# A helical minibinder against archaeal ribosomal protein uL23

The starting design was a 74-residue minibinder that laid two helices against uL23, a protein of the large ribosomal subunit, here from Archaea. All structures and effects on binding described below were computed, not measured.

Target sequence: MFVLYPLTSEKSVLGIEKDNKMVFAVTMNATKPDIKKEIERDYGERVVKVTVCITTEGNKKAFVLFERPGAAADLAAKLKVI

Starting design: SLERIREILEKFREAVAFQIRKFRIRLREIIEEGKNVVEKIREATRVFIDHLRRLVEIHVRRLRLEIERIERNN

On the binder's first helix, Lys11, Glu14 and Ala15 gathered around target Tyr5, while Phe18 lay against target Leu4, Tyr5, Pro6 and Leu79. Binder Arg21 touched target Leu79 and Lys80 and hydrogen-bonded to the Leu79 backbone. Binder Lys22 and Glu29 formed salt bridges with target Asp42 and Lys78, respectively, and binder Ile25 also met that lysine. On the second helix, His51, Arg54 and Leu55 surrounded target Met1.

## The target's N-terminus and the surface around Leu79

Arg54Gln increased predicted affinity over the starting design. Like the arginine, the glutamine rested against target Met1, but it also hydrogen-bonded to that residue's backbone. Its shorter, neutral side chain probably placed a polar group where the main chain could use it. This variant became the working design.

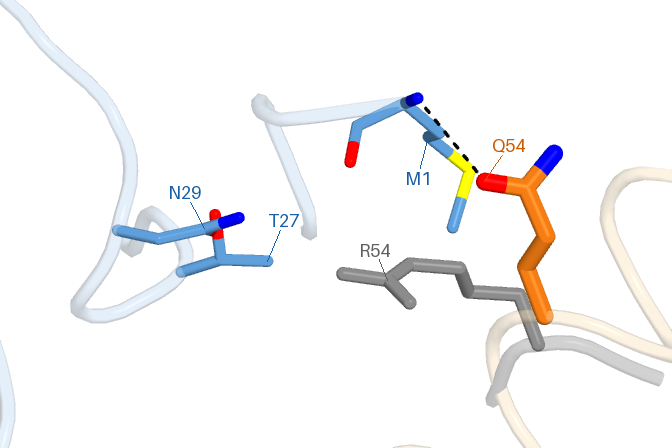
Arg54Gln beside target Met1, Thr27 and Asn29, with the old side chain in gray, the new one in orange and target residues in blue. The close-ups each come from a single predicted structure, whose polar contacts are dashed; the description keeps to bonds found in a majority of the models.

Phe18Leu scored far below the working design. The phenyl ring had spanned target Leu4, Tyr5, Pro6 and Leu79, and with leucine the binder could not be placed reliably. Leucine is hydrophobic too, so this patch seemed to need the ring's size or flat shape as well.

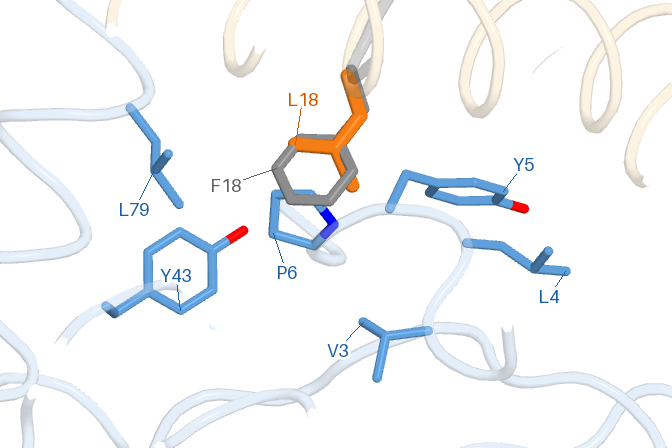
Phe18Leu laid onto the earlier design's pose, among target Val3, Leu4, Tyr5, Pro6, Tyr43 and Leu79.

Arg21Leu left predicted affinity about the same. A hydrogen bond to the backbone of target Leu79 gave way to nonpolar contact with the same residue, perhaps an even trade. The working design kept its arginine.

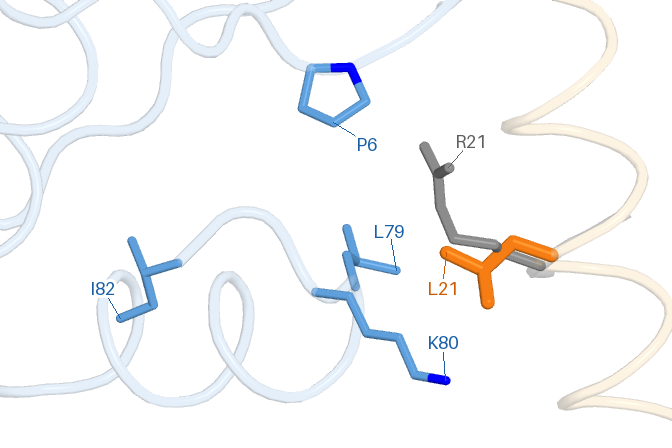
Arg21Leu with target Pro6, Leu79, Lys80 and Ile82.

With Lys11His/Phe18Met/Arg28Met, predicted affinity decreased sharply. In the working design, Lys11 touched target Asn59, Phe18 covered its hydrophobic patch and Arg28 had no consistent partner. The variant had no dependable binding arrangement. Given the leucine result, losing the ring was the likeliest cause, although the three changes could not be separated.

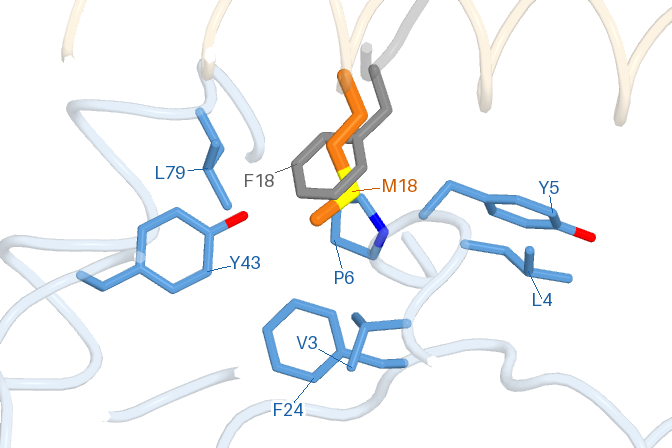
Phe18Met among target Leu4, Tyr5, Pro6, Phe24, Tyr43 and Leu79.

His51Trp scored far below the working design. Histidine had sat against target Met1, whereas the tryptophan design found no convincing position on the target. The larger indole may have been too bulky for the space beside the target's N-terminus.

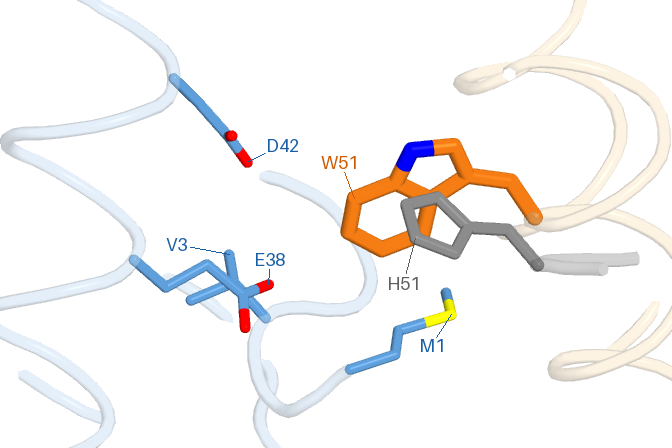
His51Trp near target Met1, Val3, Glu38 and Asp42.

## The first helix along target Tyr5

Glu14Tyr/Arg21Leu/Ile25Tyr decreased predicted affinity. The original residues had met target Tyr5, the Leu79 backbone and Lys78, respectively, and the variant's placement was uncertain. Because Arg21Leu alone had been neutral, suspicion fell on one or both of the bulky tyrosines.

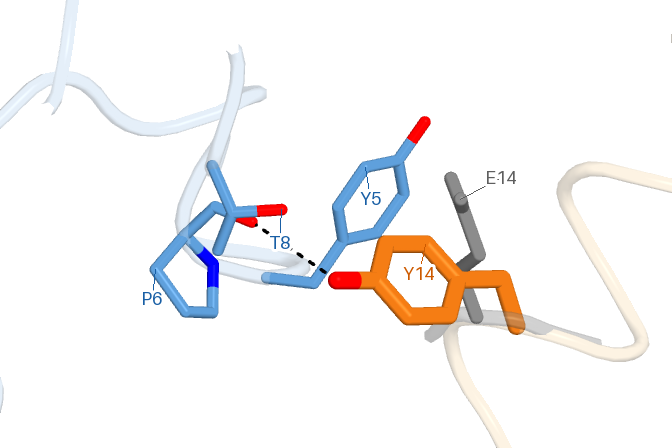
Glu14Tyr beside target Tyr5, Pro6 and Thr8.

Ala15Tyr/Phe18Ile brought a large decrease in predicted affinity. Binder Ala15 and Phe18 had both leaned on target Tyr5, and no well-defined complex emerged once they were replaced. Tyrosine might have crowded a site suited to a methyl group, and branched isoleucine might have been a poor substitute for a flat ring. Either could have been enough.

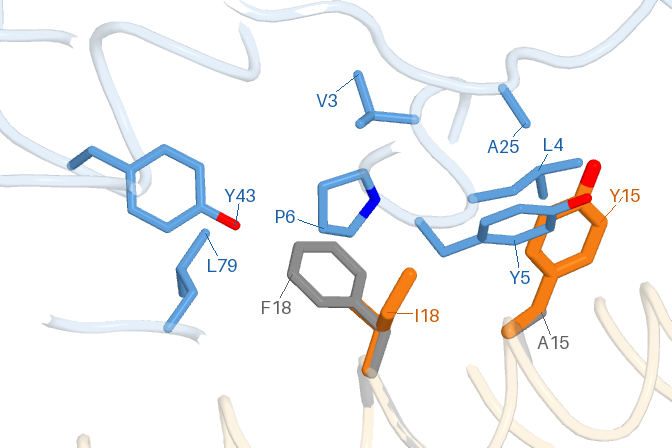
Ala15Tyr/Phe18Ile laid onto the earlier design's pose, with target Leu4, Tyr5, Pro6, Ala25, Tyr43 and Leu79.

Lys11Glu/Glu14Gln scored above the working design and replaced it. Binder position 11 moved from target Asn59 to Tyr5, and position 14 stayed against that tyrosine, while the salt bridge from binder Lys22 to target Asp42 disappeared. The redistributed charge may have suited this surface better, but neither change was tested alone. That salt bridge, at least, appeared dispensable.

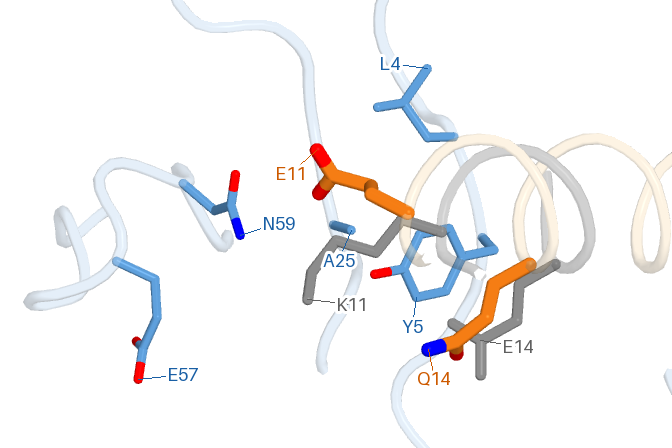
Lys11Glu/Glu14Gln with target Leu4, Tyr5, Ala25, Glu57 and Asn59.

## The flanks at target Met1 and Leu79

Leu55Pro decreased predicted affinity steeply. The leucine had touched target Met1, and the proline design could not be docked with any certainty. Proline lacks the backbone amide hydrogen that helical hydrogen bonding requires, so it probably distorted the second helix.

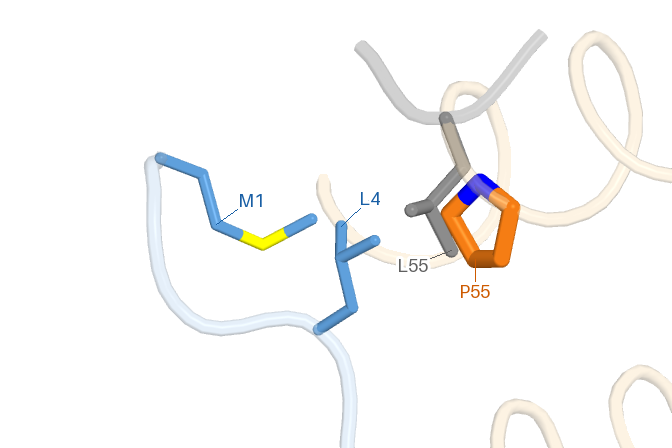
Leu55Pro next to target Met1 and Leu4.

Arg21Val scored about level with the working design and was not kept. By now the arginine only grazed target Leu79 and Lys80, so valine probably gave up little by making no lasting contact. Elsewhere, binder Leu55 reached target Leu4 and binder Arg62 formed a salt bridge with target Glu57, without a net benefit.

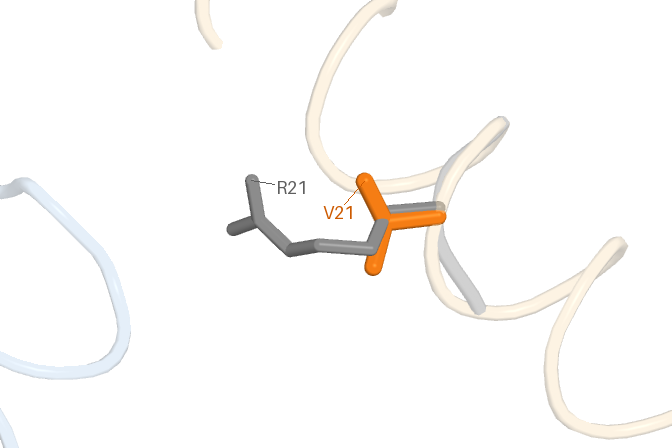
Arg21Val with the old binder laid onto the new pose and no target residue near enough to draw.

After Ile25Arg/His51Leu, predicted affinity was essentially unchanged. Binder Ile25 had only brushed target Lys78 and Leu79, whereas arginine engaged target Asp42 through a salt bridge and a backbone hydrogen bond. Binder Leu51 kept the contact with target Met1 and added Leu4. Binder Lys22 also regained its salt bridge, and Leu55 and Arg62 met target Leu4 and Glu57. The cost of stripping water from charged groups may have offset these gains. Neither change was carried forward.

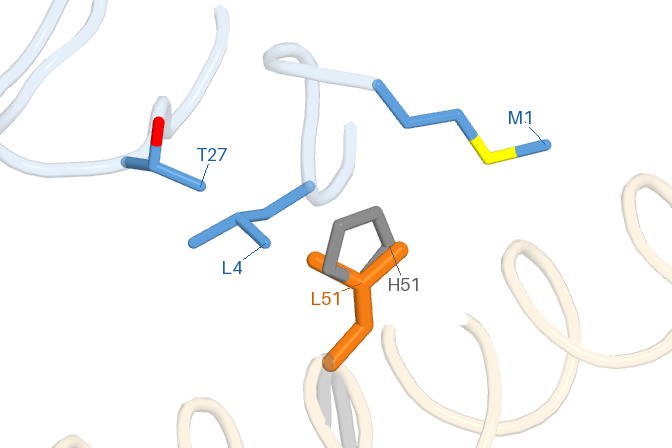
His51Leu with target Met1, Leu4 and Thr27, the old binder laid onto the new pose.

## The target's Leu4–Pro6 strand and its surroundings

Phe18Leu, tried again on the updated working design, scored far below it. The ring had been resting on target Tyr5, Pro6 and Leu79, and leucine again left the binding mode unresolved. The same result in two backgrounds strengthened the case for phenylalanine as an anchor.

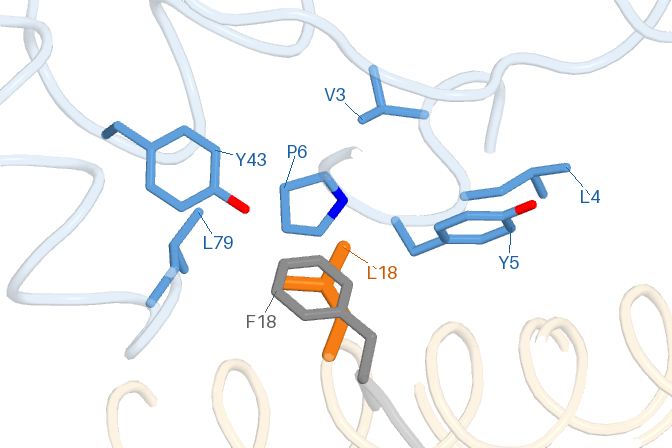
Phe18Leu among target Val3, Leu4, Tyr5, Pro6, Tyr43 and Leu79.

Glu11Tyr decreased predicted affinity. Glutamate had lain against target Tyr5, while tyrosine spread over target Leu4, Tyr5, Ala25 and Asn59. The wider contact did not explain the decrease, though the ring may have fitted awkwardly or buried its hydroxyl without a partner.

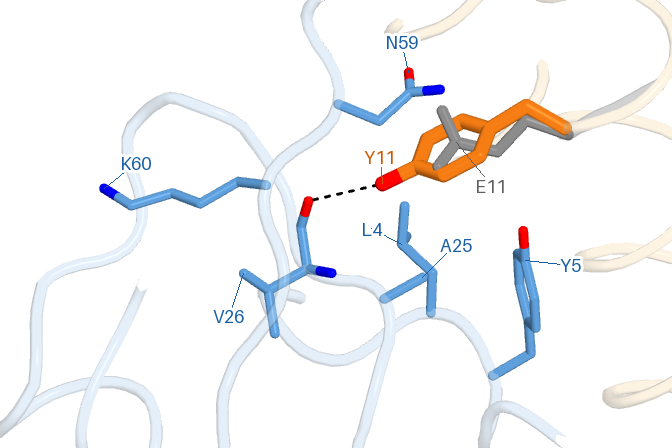
Glu11Tyr with target Leu4, Tyr5, Ala25, Val26, Asn59 and Lys60.

The Arg21Met design scored below the working design. Arginine's faint contact with target Leu79 and Lys80 became a faint contact with Leu79 alone. Meanwhile binder Gln14 and His59 gained hydrogen bonds to target Thr8 and Tyr5, and binder Leu55 met target Leu4. Since leucine and valine had been tolerated here, lost charge was an unconvincing explanation, and the contacts offered no better one.

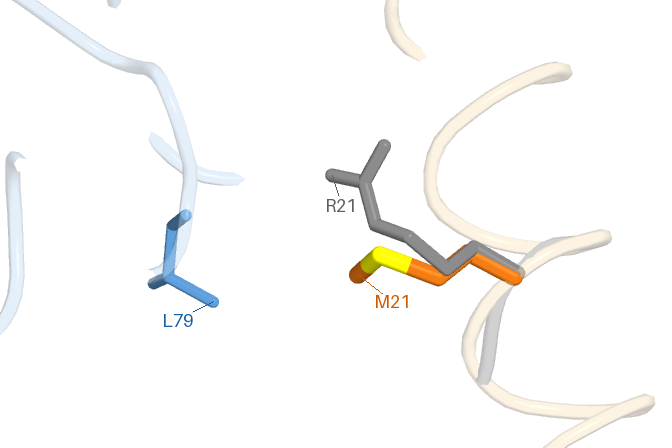
Arg21Met near target Leu79, with the old binder laid onto the new pose.

Ala15Glu caused a large decrease in predicted affinity. Alanine had lightly touched target Leu4 and Tyr5, and with glutamate the binder had no clear seat on the target. A longer, charged side chain was probably hard to accommodate against this largely nonpolar strand. Alanine may have mattered mainly by being small.

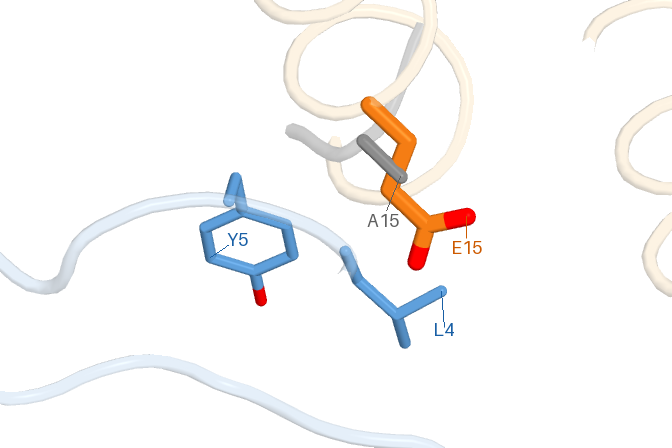
Ala15Glu facing target Leu4 and Tyr5.

Glu11Val/Leu55Val/Arg61Asn increased predicted affinity greatly and became the working design. Where glutamate had rested on target Tyr5, binder Val11 only skimmed target Leu4, Tyr5 and Asn59. Binder Val55 retained the contact with target Met1, and position 61 had no regular partner before or after. Elsewhere, binder Glu7 gained a hydrogen bond to target Asn59, while binder Arg21 and Ile25 settled against target Lys80 and Leu79, respectively. Smaller side chains may have let the helices sit closer, but no single change could be credited.

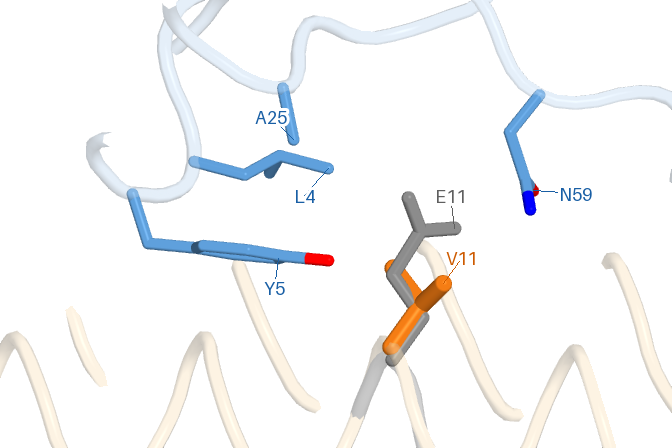
Glu11Val with target Leu4, Tyr5, Ala25 and Asn59.

## The interface as a whole

That last design was the best overall and scored far above the start, from which it differed by Lys11Val/Glu14Gln/Arg54Gln/Leu55Val/Arg61Asn.

Final design: SLERIREILEVFRQAVAFQIRKFRIRLREIIEEGKNVVEKIREATRVFIDHLRQVVEIHVNRLRLEIERIERNN

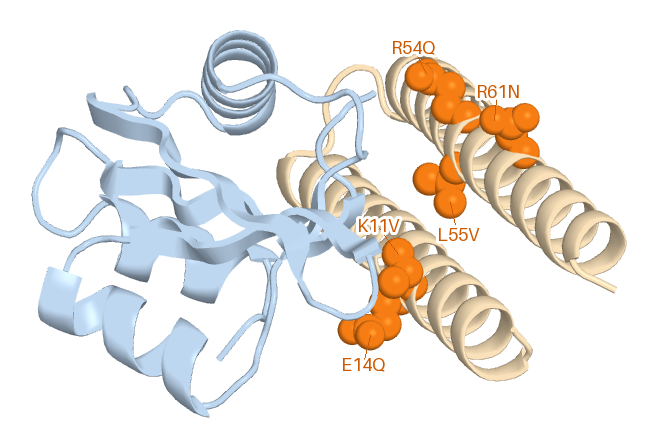
The whole final complex, with the target in pale blue, the binder in pale orange and the side chains that differ from the start as orange spheres.

Its interface was predicted with confidence. Binder Phe18 covered target Tyr5, Pro6 and Leu79, flanked by binder Gln14 on one side and Arg21 and Ile25 on the other. Binder His51, Gln54 and Val55 held target Met1, while binder Ile58 and His59 met target Thr27 and Leu4. Binder Arg4 hydrogen-bonded to the backbone of target Glu57 and Gly58, and binder Glu7 and Arg62 to target Asn59.

Against this target, the predictions favored phenylalanine at binder position 18, a small residue at 15 and a glutamine at 54 able to reach the backbone of target Met1. They also favored valine at 11 and 55, glutamine at 14 and asparagine at 61, though only as parts of combined changes. Position 21 accepted arginine, leucine or valine, and extra salt bridges brought no evident advantage. The predictions argued against replacing the ring at 18 with a nonaromatic side chain, and against tyrosine at 11, glutamate at 15, methionine at 21, tryptophan at 51 and proline at 55 within the second helix.